# Mutational analysis of a nanobody designed against 4-oxalocrotonate tautomerase

The surface covered by the nanobody (VHH) comprised two helices and adjoining loops of 4-oxalocrotonate tautomerase from Pseudomonadota, where charged and polar side chains surround a small nonpolar patch. All structures and mutational effects were computed, and none was measured experimentally.

Target sequence: MPFVRIHHPSGNDPLYPTALSKGVHRALVDVFGIPQDDYFQALTSHNAGTELIGPAEFMGITHSDDLVIIQITCAEGRTTEQKKALYEAIAENVSNDAGVPRDDVIINLVETKRENWSFGNGHAPFA

Starting binder sequence: DVQLVESGGGLVQPGGSLRLSCAASESIFSLGGMAWYRQGPGEQRELVAVIRTSGGTYYADSVKGRFTISRDNAKNMVYLLMSNLRPEDTAVYYCNRGGQDPWGQGTQVTVSS

In silico complex, binder last:
């Protein structure tokens, strides 16, 4: 059930957004045990530097125009170590599959209560 | 129907080694990455290591450089090779997918000083 937002630079080849999308989803499946069909994502292409903005350096990490911001909303209950394992898996997958430098992969994980989810028709299936 | 069976635990001296095995049903193993967790006395289960379907791995800082996770896709097996064991590694060890049900009974590892 995780919901993913991927903000990425424009001007990449046609397979780049698919590689990002699948790389993130595969990490969720492999590390969080998400069912393969629980695939909820929104991808947005941005002009680098004007619409997708990050510091050139942060905490010893150098960023470039290849910067990608990935926000994942998921249910509560995962441990810090599971989250660290997810960040590593995402960085590896999108680097290998989409060519994003690992230093440009920014991840924010947002935990929510299960009652905060509706997948249509105004239903709250987990409340 | 679906089962996870851990084995290979035991009593070992500090500095020793053990190899844990996990037999997973195909219905769990084929779904994705596999992991080892451990639970010490009075503690919550904590992730120890992950092996992803790509072969990529993750290790908790407390075991990095001492433990090695591997998988045998033909046999639906996951392994944890533990070396240079310390008393704080004493726990029940579980293999699992994503930290969710189902769980096996685990295998006890005791590192006695």
């Amino acid at each position: 059930m995780p919901f993913v937002r991927i903000h990425h630079p424009s001007g990449n080849d046609p397979l780049y957004p698919t590689a990002l999308s699948k790389g993130v989803h595969r990490a969720l499946v492999d590390v969080f045990g998400i069912p393969q069909d629980d695939y909820f994502q929104a991808l947005t292409s941005h002009n680098a530097g004007t619409e997708l903005i990050g510091p050139a350096e942060f905490m010893g990490i150098t960023h470039s125009d290849d910067l990608v911001i990935i926000q994942i909303t998921c249910a509560e209950g995962r441990t810090t170590e599971q989250k660290k394992a997810l960040y590593e898996a995402i960085a590896e997958n999108v680097s290998n599959d989409a060519g994003v430098p690992r230093d440009d992969v920014i991840i924010n994980l947002v935990e929510t209560k299960r009652e905060n989810w509706s997948f249509g028709n105004g239903h709250a299936p987990f409340a | 129907d679906v089962q996870l069976v851990e084995s290979g635990g035991g009593l070992v001296q500090p500095g020793g080694s053990l190899r844990l095995s996990c037999a997973a049903s195909e219905s769990i193993f084929s779904l994705g990455g596999m992991a080892w967790y451990r639970q010490g006395p009075g503690e919550q289960r904590e992730l120890v290591a992950v092996i992803r379907t790509s072969g990529g791995t993750y290790y908790a800082d407390s075991v990095k450089g001492r433990f090695t996770i591997s998988r045998d896709n033909a046999k639906n097996m996951v392994y944890l090779l533990m070396s240079n064991l310390r008393p704080e590694d004493t726990a029940v060890y579980y293999c699992n997918r994503g930290g969710q049900d189902p769980w096996g009974q685990g295998t006890q590892v005791t590192v006695s000083s």

Residues are numbered sequentially along each chain, without an antibody numbering scheme. Initially, the binder's CDR1 and CDR2 met target D30, CDR2 also reached the helix spanning target E81 to E92, framework residues lay against target E81, Q82 and K84, and CDR3 contacted target F32 to I34 and Q82. Mutated positions always belong to the binder. Each round was compared with the parent, the best design up to that point.

1. L to N at position 31 (CDR1) with Y to E at position 58 (CDR2) was computed to be strongly unfavorable, and no reliable complex was obtained. L31 had only grazed target V29 and Q36, whereas Y58 had hydrogen-bonded to target E81 and rested against K84 and A85. A glutamate might repel E81, but the two effects were not separated.

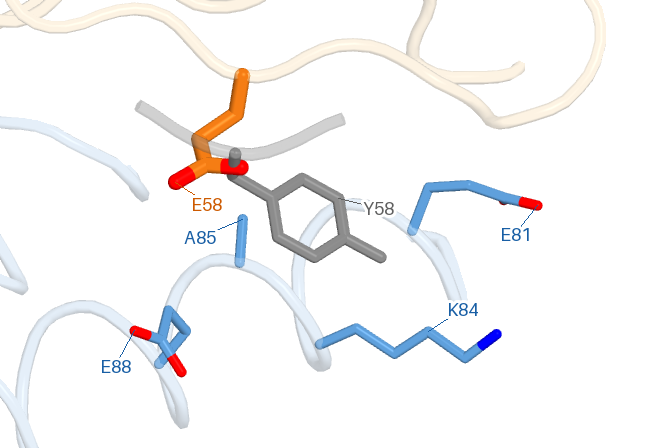
Y to E at position 58 near target E81, K84, A85 and E88, with the old side chain gray, the new one orange and target residues blue. Only one of the repeated predictions is pictured each time, with dashes for its possible hydrogen bonds; the text follows the consensus of the predictions, so the two can differ.

2. With R to S at position 97 (CDR3), predicted affinity fell sharply and the binder could not be placed with confidence. The arginine had lain against target G33 and hydrogen-bonded to the backbone of G33 and I34. Serine was probably too short to reach this loop.

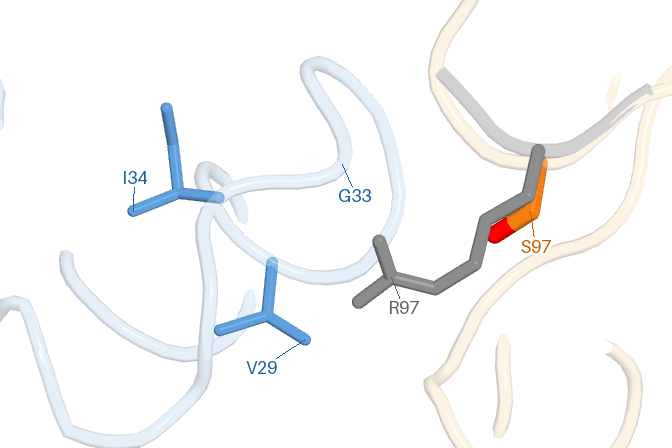
R to S at position 97, with target V29, G33 and I34.

3. L to D at position 31 left predicted affinity essentially unchanged. A backbone hydrogen bond to target Q36 replaced the leucine's marginal contacts, suggesting that this side chain contributed little. The parent was retained.

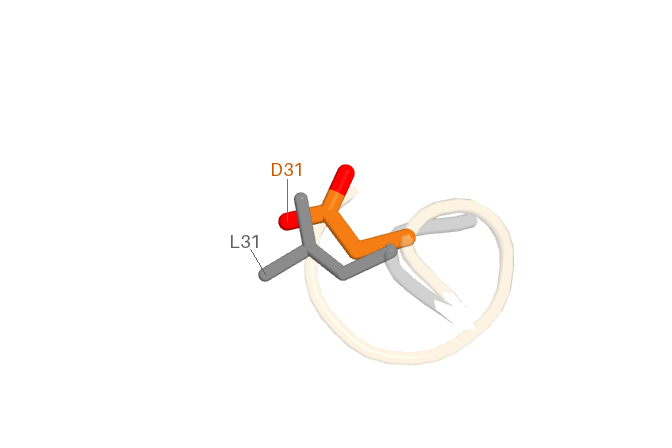
L to D at position 31, with no target residue near enough to be drawn.

4. Y to M at position 58 with G to W at position 98 (CDR3) was computed to be highly unfavorable, yielding no dependable binding mode. Methionine lacks the ring and hydroxyl that had met target E81, K84 and A85, and tryptophan added bulk where the glycine backbone had bonded to target Q82. Either could have been responsible.

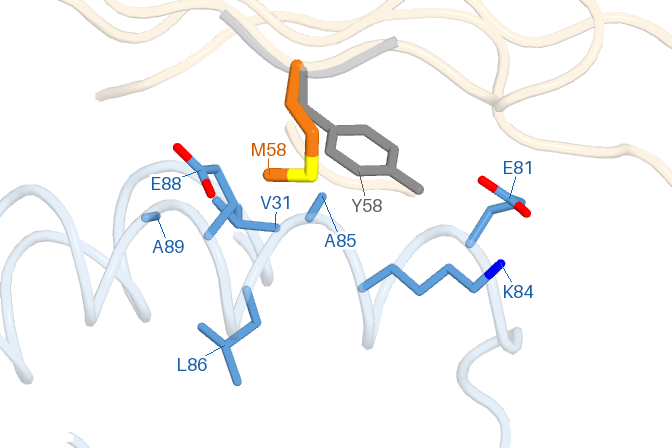
Y to M at position 58, laid onto the parent's pose, with target V31, E81, K84 to L86, E88 and A89.

5. G to A at position 99 (CDR3) caused a large fall in predicted affinity and left the binder's placement uncertain. The glycine had scarcely contacted target Q82, so the contacts did not explain the loss. The loop may need a backbone conformation that glycine adopts most easily.

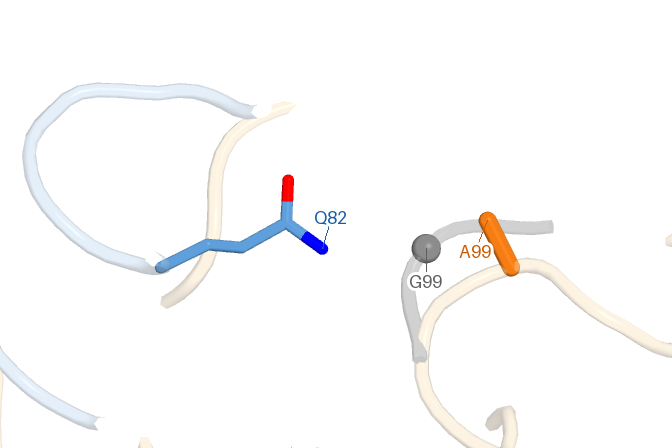
G to A at position 99, with target Q82.

6. For R to H at position 97, predicted affinity rose greatly. Histidine kept the contact with target G33 but lost the arginine's backbone hydrogen bonds, so the gain was not evident from the contacts. Its compact ring may fit this loop better than a long, flexible chain while offering the bulk that serine lacked. This variant became the parent.

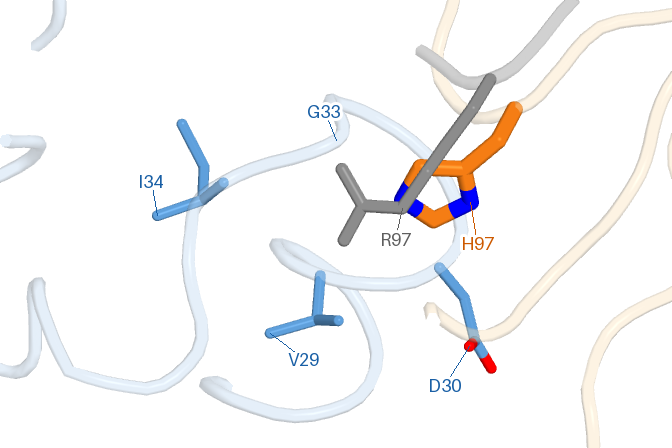
R to H at position 97, with target V29, D30, G33 and I34.

7. G to Y at position 56 (CDR2) was computed to be very unfavorable. The glycine had just reached target E92, but the binder now adopted another pose, with the tyrosine against target A98 and G99. The original arrangement may have had no room for the ring.

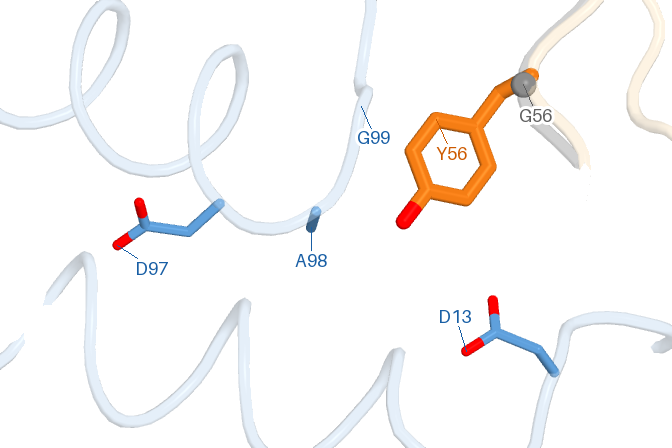
G to Y at position 56, with the parent laid onto the new pose, near target D13, D97, A98 and G99.

8. T to S at position 53 with S to T at position 54, both in CDR2, was computed to be favorable. S53 kept both hydrogen bonds to target D30 while giving up the threonine's close packing. Position 54 exchanged a faint contact with target E92 for faint ones with R26, D30 and N93, and binder Q100 gained contact with target G33. Neither mutation could be credited alone, and both were carried forward.

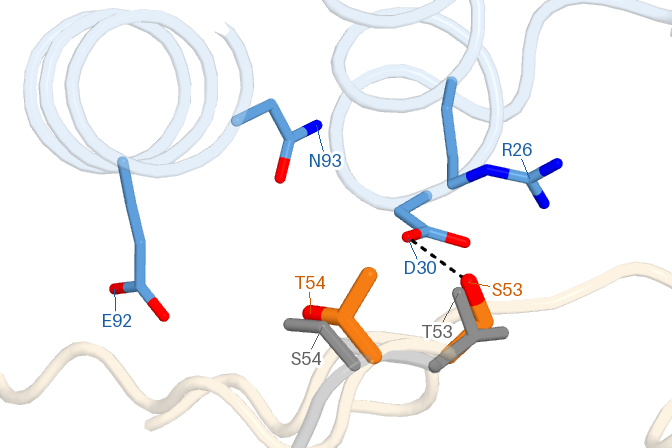
T to S at position 53 and S to T at position 54, with target R26, D30, E92 and N93.

9. Predicted affinity fell with L to H at position 31. Both side chains merely brushed target V29, but the salt bridge between binder D61 and target K84 disappeared. The effect may have been indirect, as the local contacts gave no explanation.

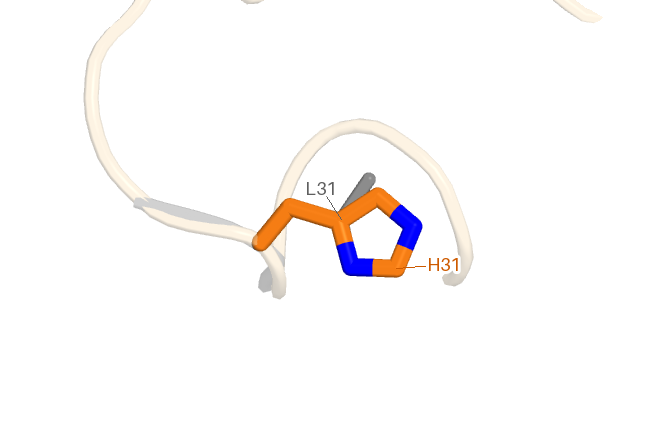
L to H at position 31, with no target residue near enough to be drawn.

10. Y to K at position 58 lowered predicted affinity severely, and no trustworthy complex emerged. Lysine could in principle pair with target E81, but it lacks the flat ring that had covered K84 and A85 and might be repelled by K84.

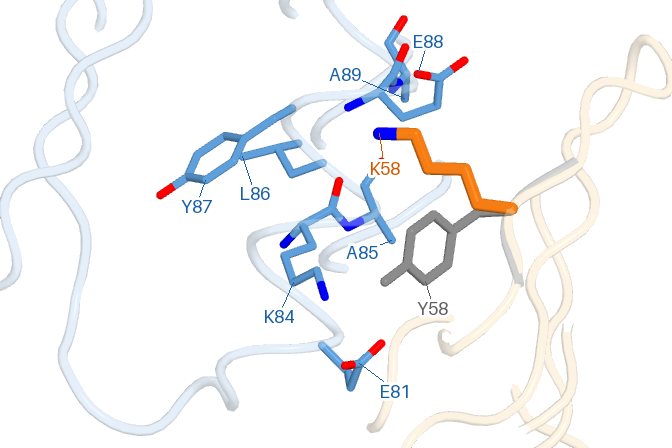
Y to K at position 58, laid onto the parent's pose, with target E81 and K84 to A89.

11. R to E at position 52 (CDR2) was computed to be strongly unfavorable, leaving the binding mode unresolved. The arginine had formed a salt bridge with target E92 and lain against D30 and A89. Glutamate would probably be repelled by the surrounding D30, E88 and E92.

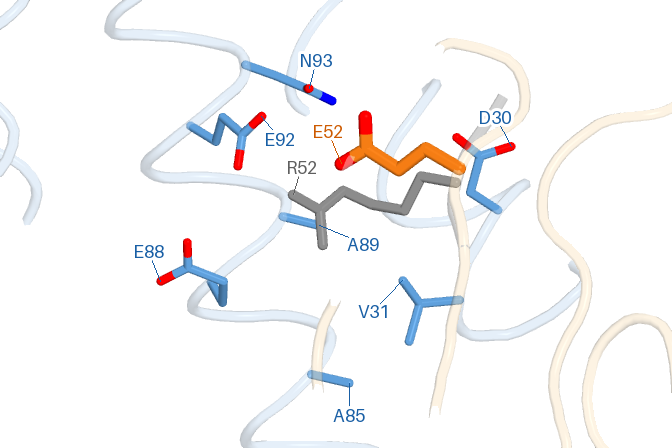
R to E at position 52, laid onto the parent's pose, with target D30, V31, A85, E88, A89, E92 and N93.

12. With G to L at position 99, predicted affinity fell steeply. Leucine made fuller contact with target Q82 than glycine had, which suggested that added packing could not offset the cost of a side chain here.

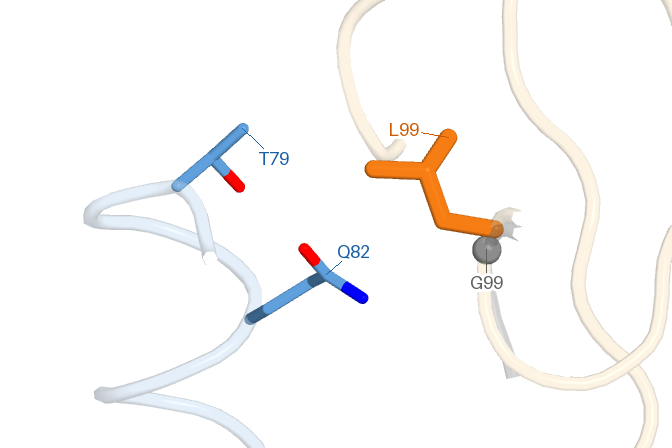
G to L at position 99, with target T79 and Q82.

13. G to S at position 99 was computed to be markedly unfavorable. Serine, like glycine, hardly reached target Q82, but binder Y37 lost its hydrogen bond to Q82 and binder Q100 lost contact with target G33. Even a small side chain appeared to disturb its neighbors.

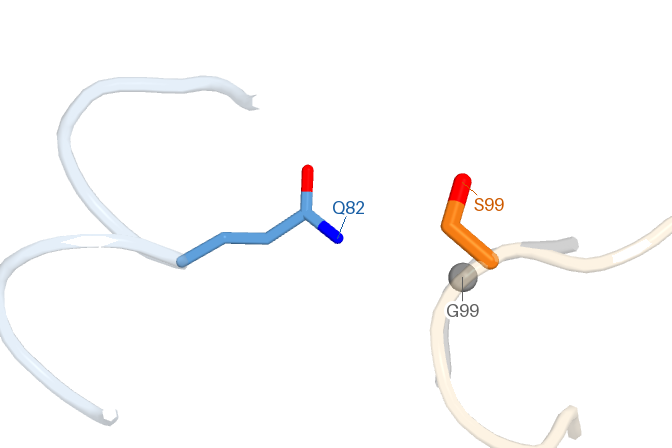
G to S at position 99, with target Q82.

14. R to F at position 52 raised predicted affinity. The ring settled against target V31, E88 and A89, replacing the arginine's contact with D30 and salt bridge to E92. The bridge from binder D61 to target K84 was also lost. Covering the nonpolar patch apparently outweighed both ion pairs, and this variant became the parent.

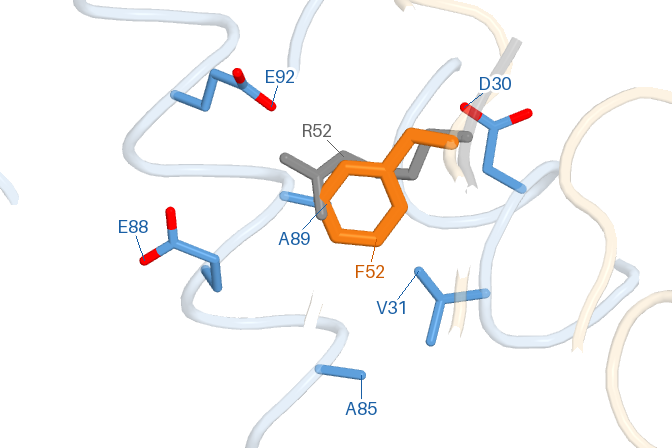
R to F at position 52, with target D30, V31, A85, E88, A89 and E92.

15. G to D at position 99 was computed to be unfavorable. Aspartate gained a hydrogen bond to target Q82, but binder Y37 lost its own, and binder Q100 switched its hydrogen bond from the backbone of target F32 to that of G33. The new bond may have softened the cost of replacing glycine without repaying it.

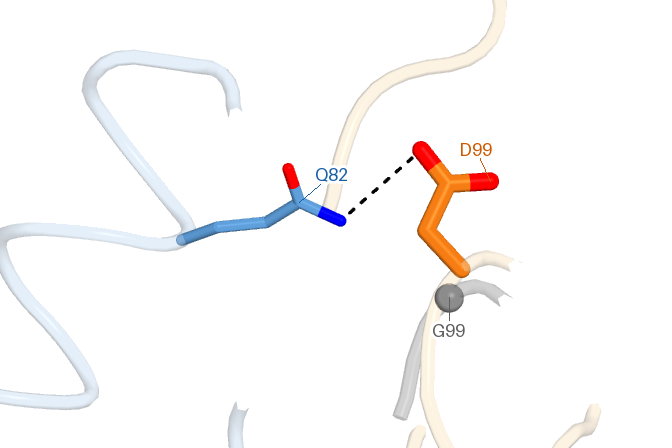
G to D at position 99, with target Q82.

16. A large fall in predicted affinity followed Y to R at position 58. Arginine kept the tyrosine's contacts with target K84, A85 and E88 and turned the hydrogen bond to E81 into a salt bridge. However, it placed positive charge beside K84, which, together with the missing ring, probably outweighed that pairing.

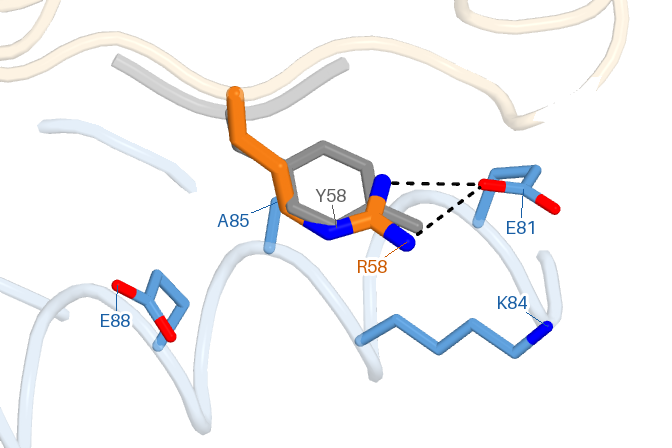
Y to R at position 58, with target E81, K84, A85 and E88.

17. G to S at position 33 (CDR1) with Y to W at position 58 was computed to be highly unfavorable and gave no credible complex. The glycine backbone had hydrogen-bonded to target D30, and the tyrosine had spanned target E81 to E88. Both positions gained bulk, and this round alone could not distinguish their effects.

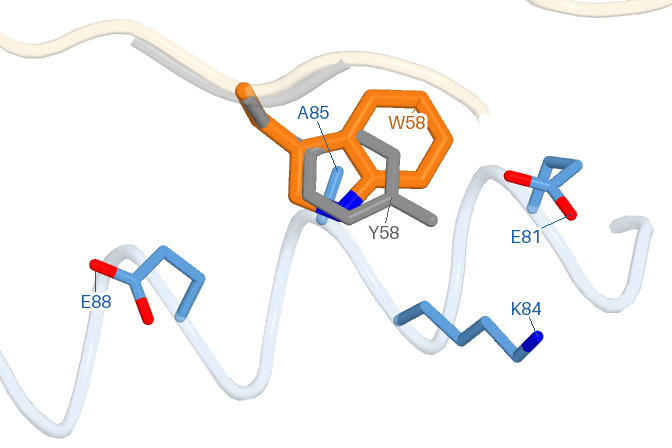
Y to W at position 58, laid onto the parent's pose, with target E81, K84, A85 and E88.

18. Y to W at position 58 alone was computed to be about neutral, and the parent was retained. Tryptophan lost the hydrogen bond to target E81 but lay against E81, K84, A85 and E88, suggesting that an aromatic face mattered more than the hydroxyl. This implicated serine at position 33, alone or in combination, in the preceding loss.

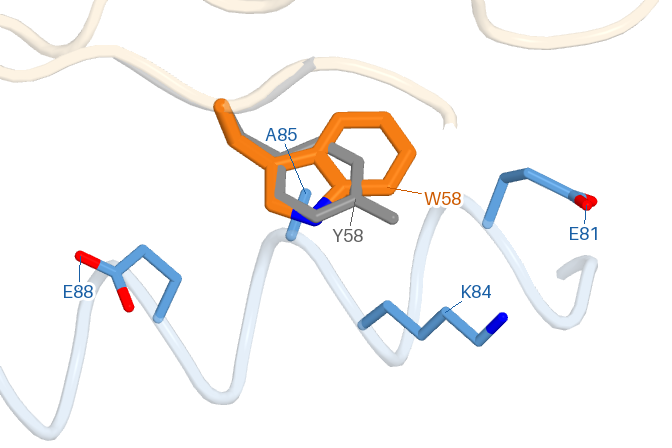
Y to W at position 58, with target E81, K84, A85 and E88.

The best design came from round 14 and carried F52, S53, T54 and H97. Its predicted affinity was far above that of the starting binder, and its interface was modelled with confidence. In this complex, T54 rested against target R26, and H97 contacted target V29 and G33 and hydrogen-bonded to the V29 backbone.

Final binder sequence: DVQLVESGGGLVQPGGSLRLSCAASESIFSLGGMAWYRQGPGEQRELVAVIFSTGGTYYADSVKGRFTISRDNAKNMVYLLMSNLRPEDTAVYYCNHGGQDPWGQGTQVTVSS

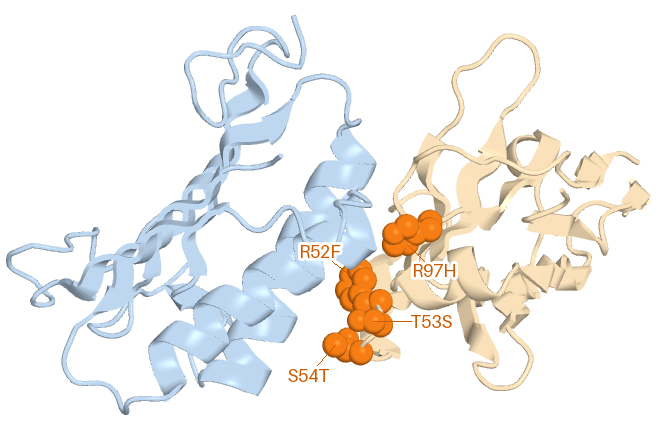
The final complex, with the target pale blue, the binder pale orange and side chains differing from the start as orange spheres.

For this target, the predictions favored two aromatic binder residues: phenylalanine at position 52 over target V31, E88 and A89, and tyrosine or tryptophan at position 58 along target E81 to E88. They also favored histidine at 97 against the target's V29 to G33 segment, and serine at 53, bonded to target D30, paired with threonine at 54. Binder Y37 and L47 at target E81 and Q82, and Q100 at the target F32 backbone, completed the interface but were not varied. Glycine was preferred at 99 and 56 and, on less direct evidence, at 33 and 98, while peripheral position 31 tolerated aspartate but not histidine. The predictions argued against negative charge at 52, positive charge at 58, a very short side chain at 97, and new polar contacts gained at the expense of fit.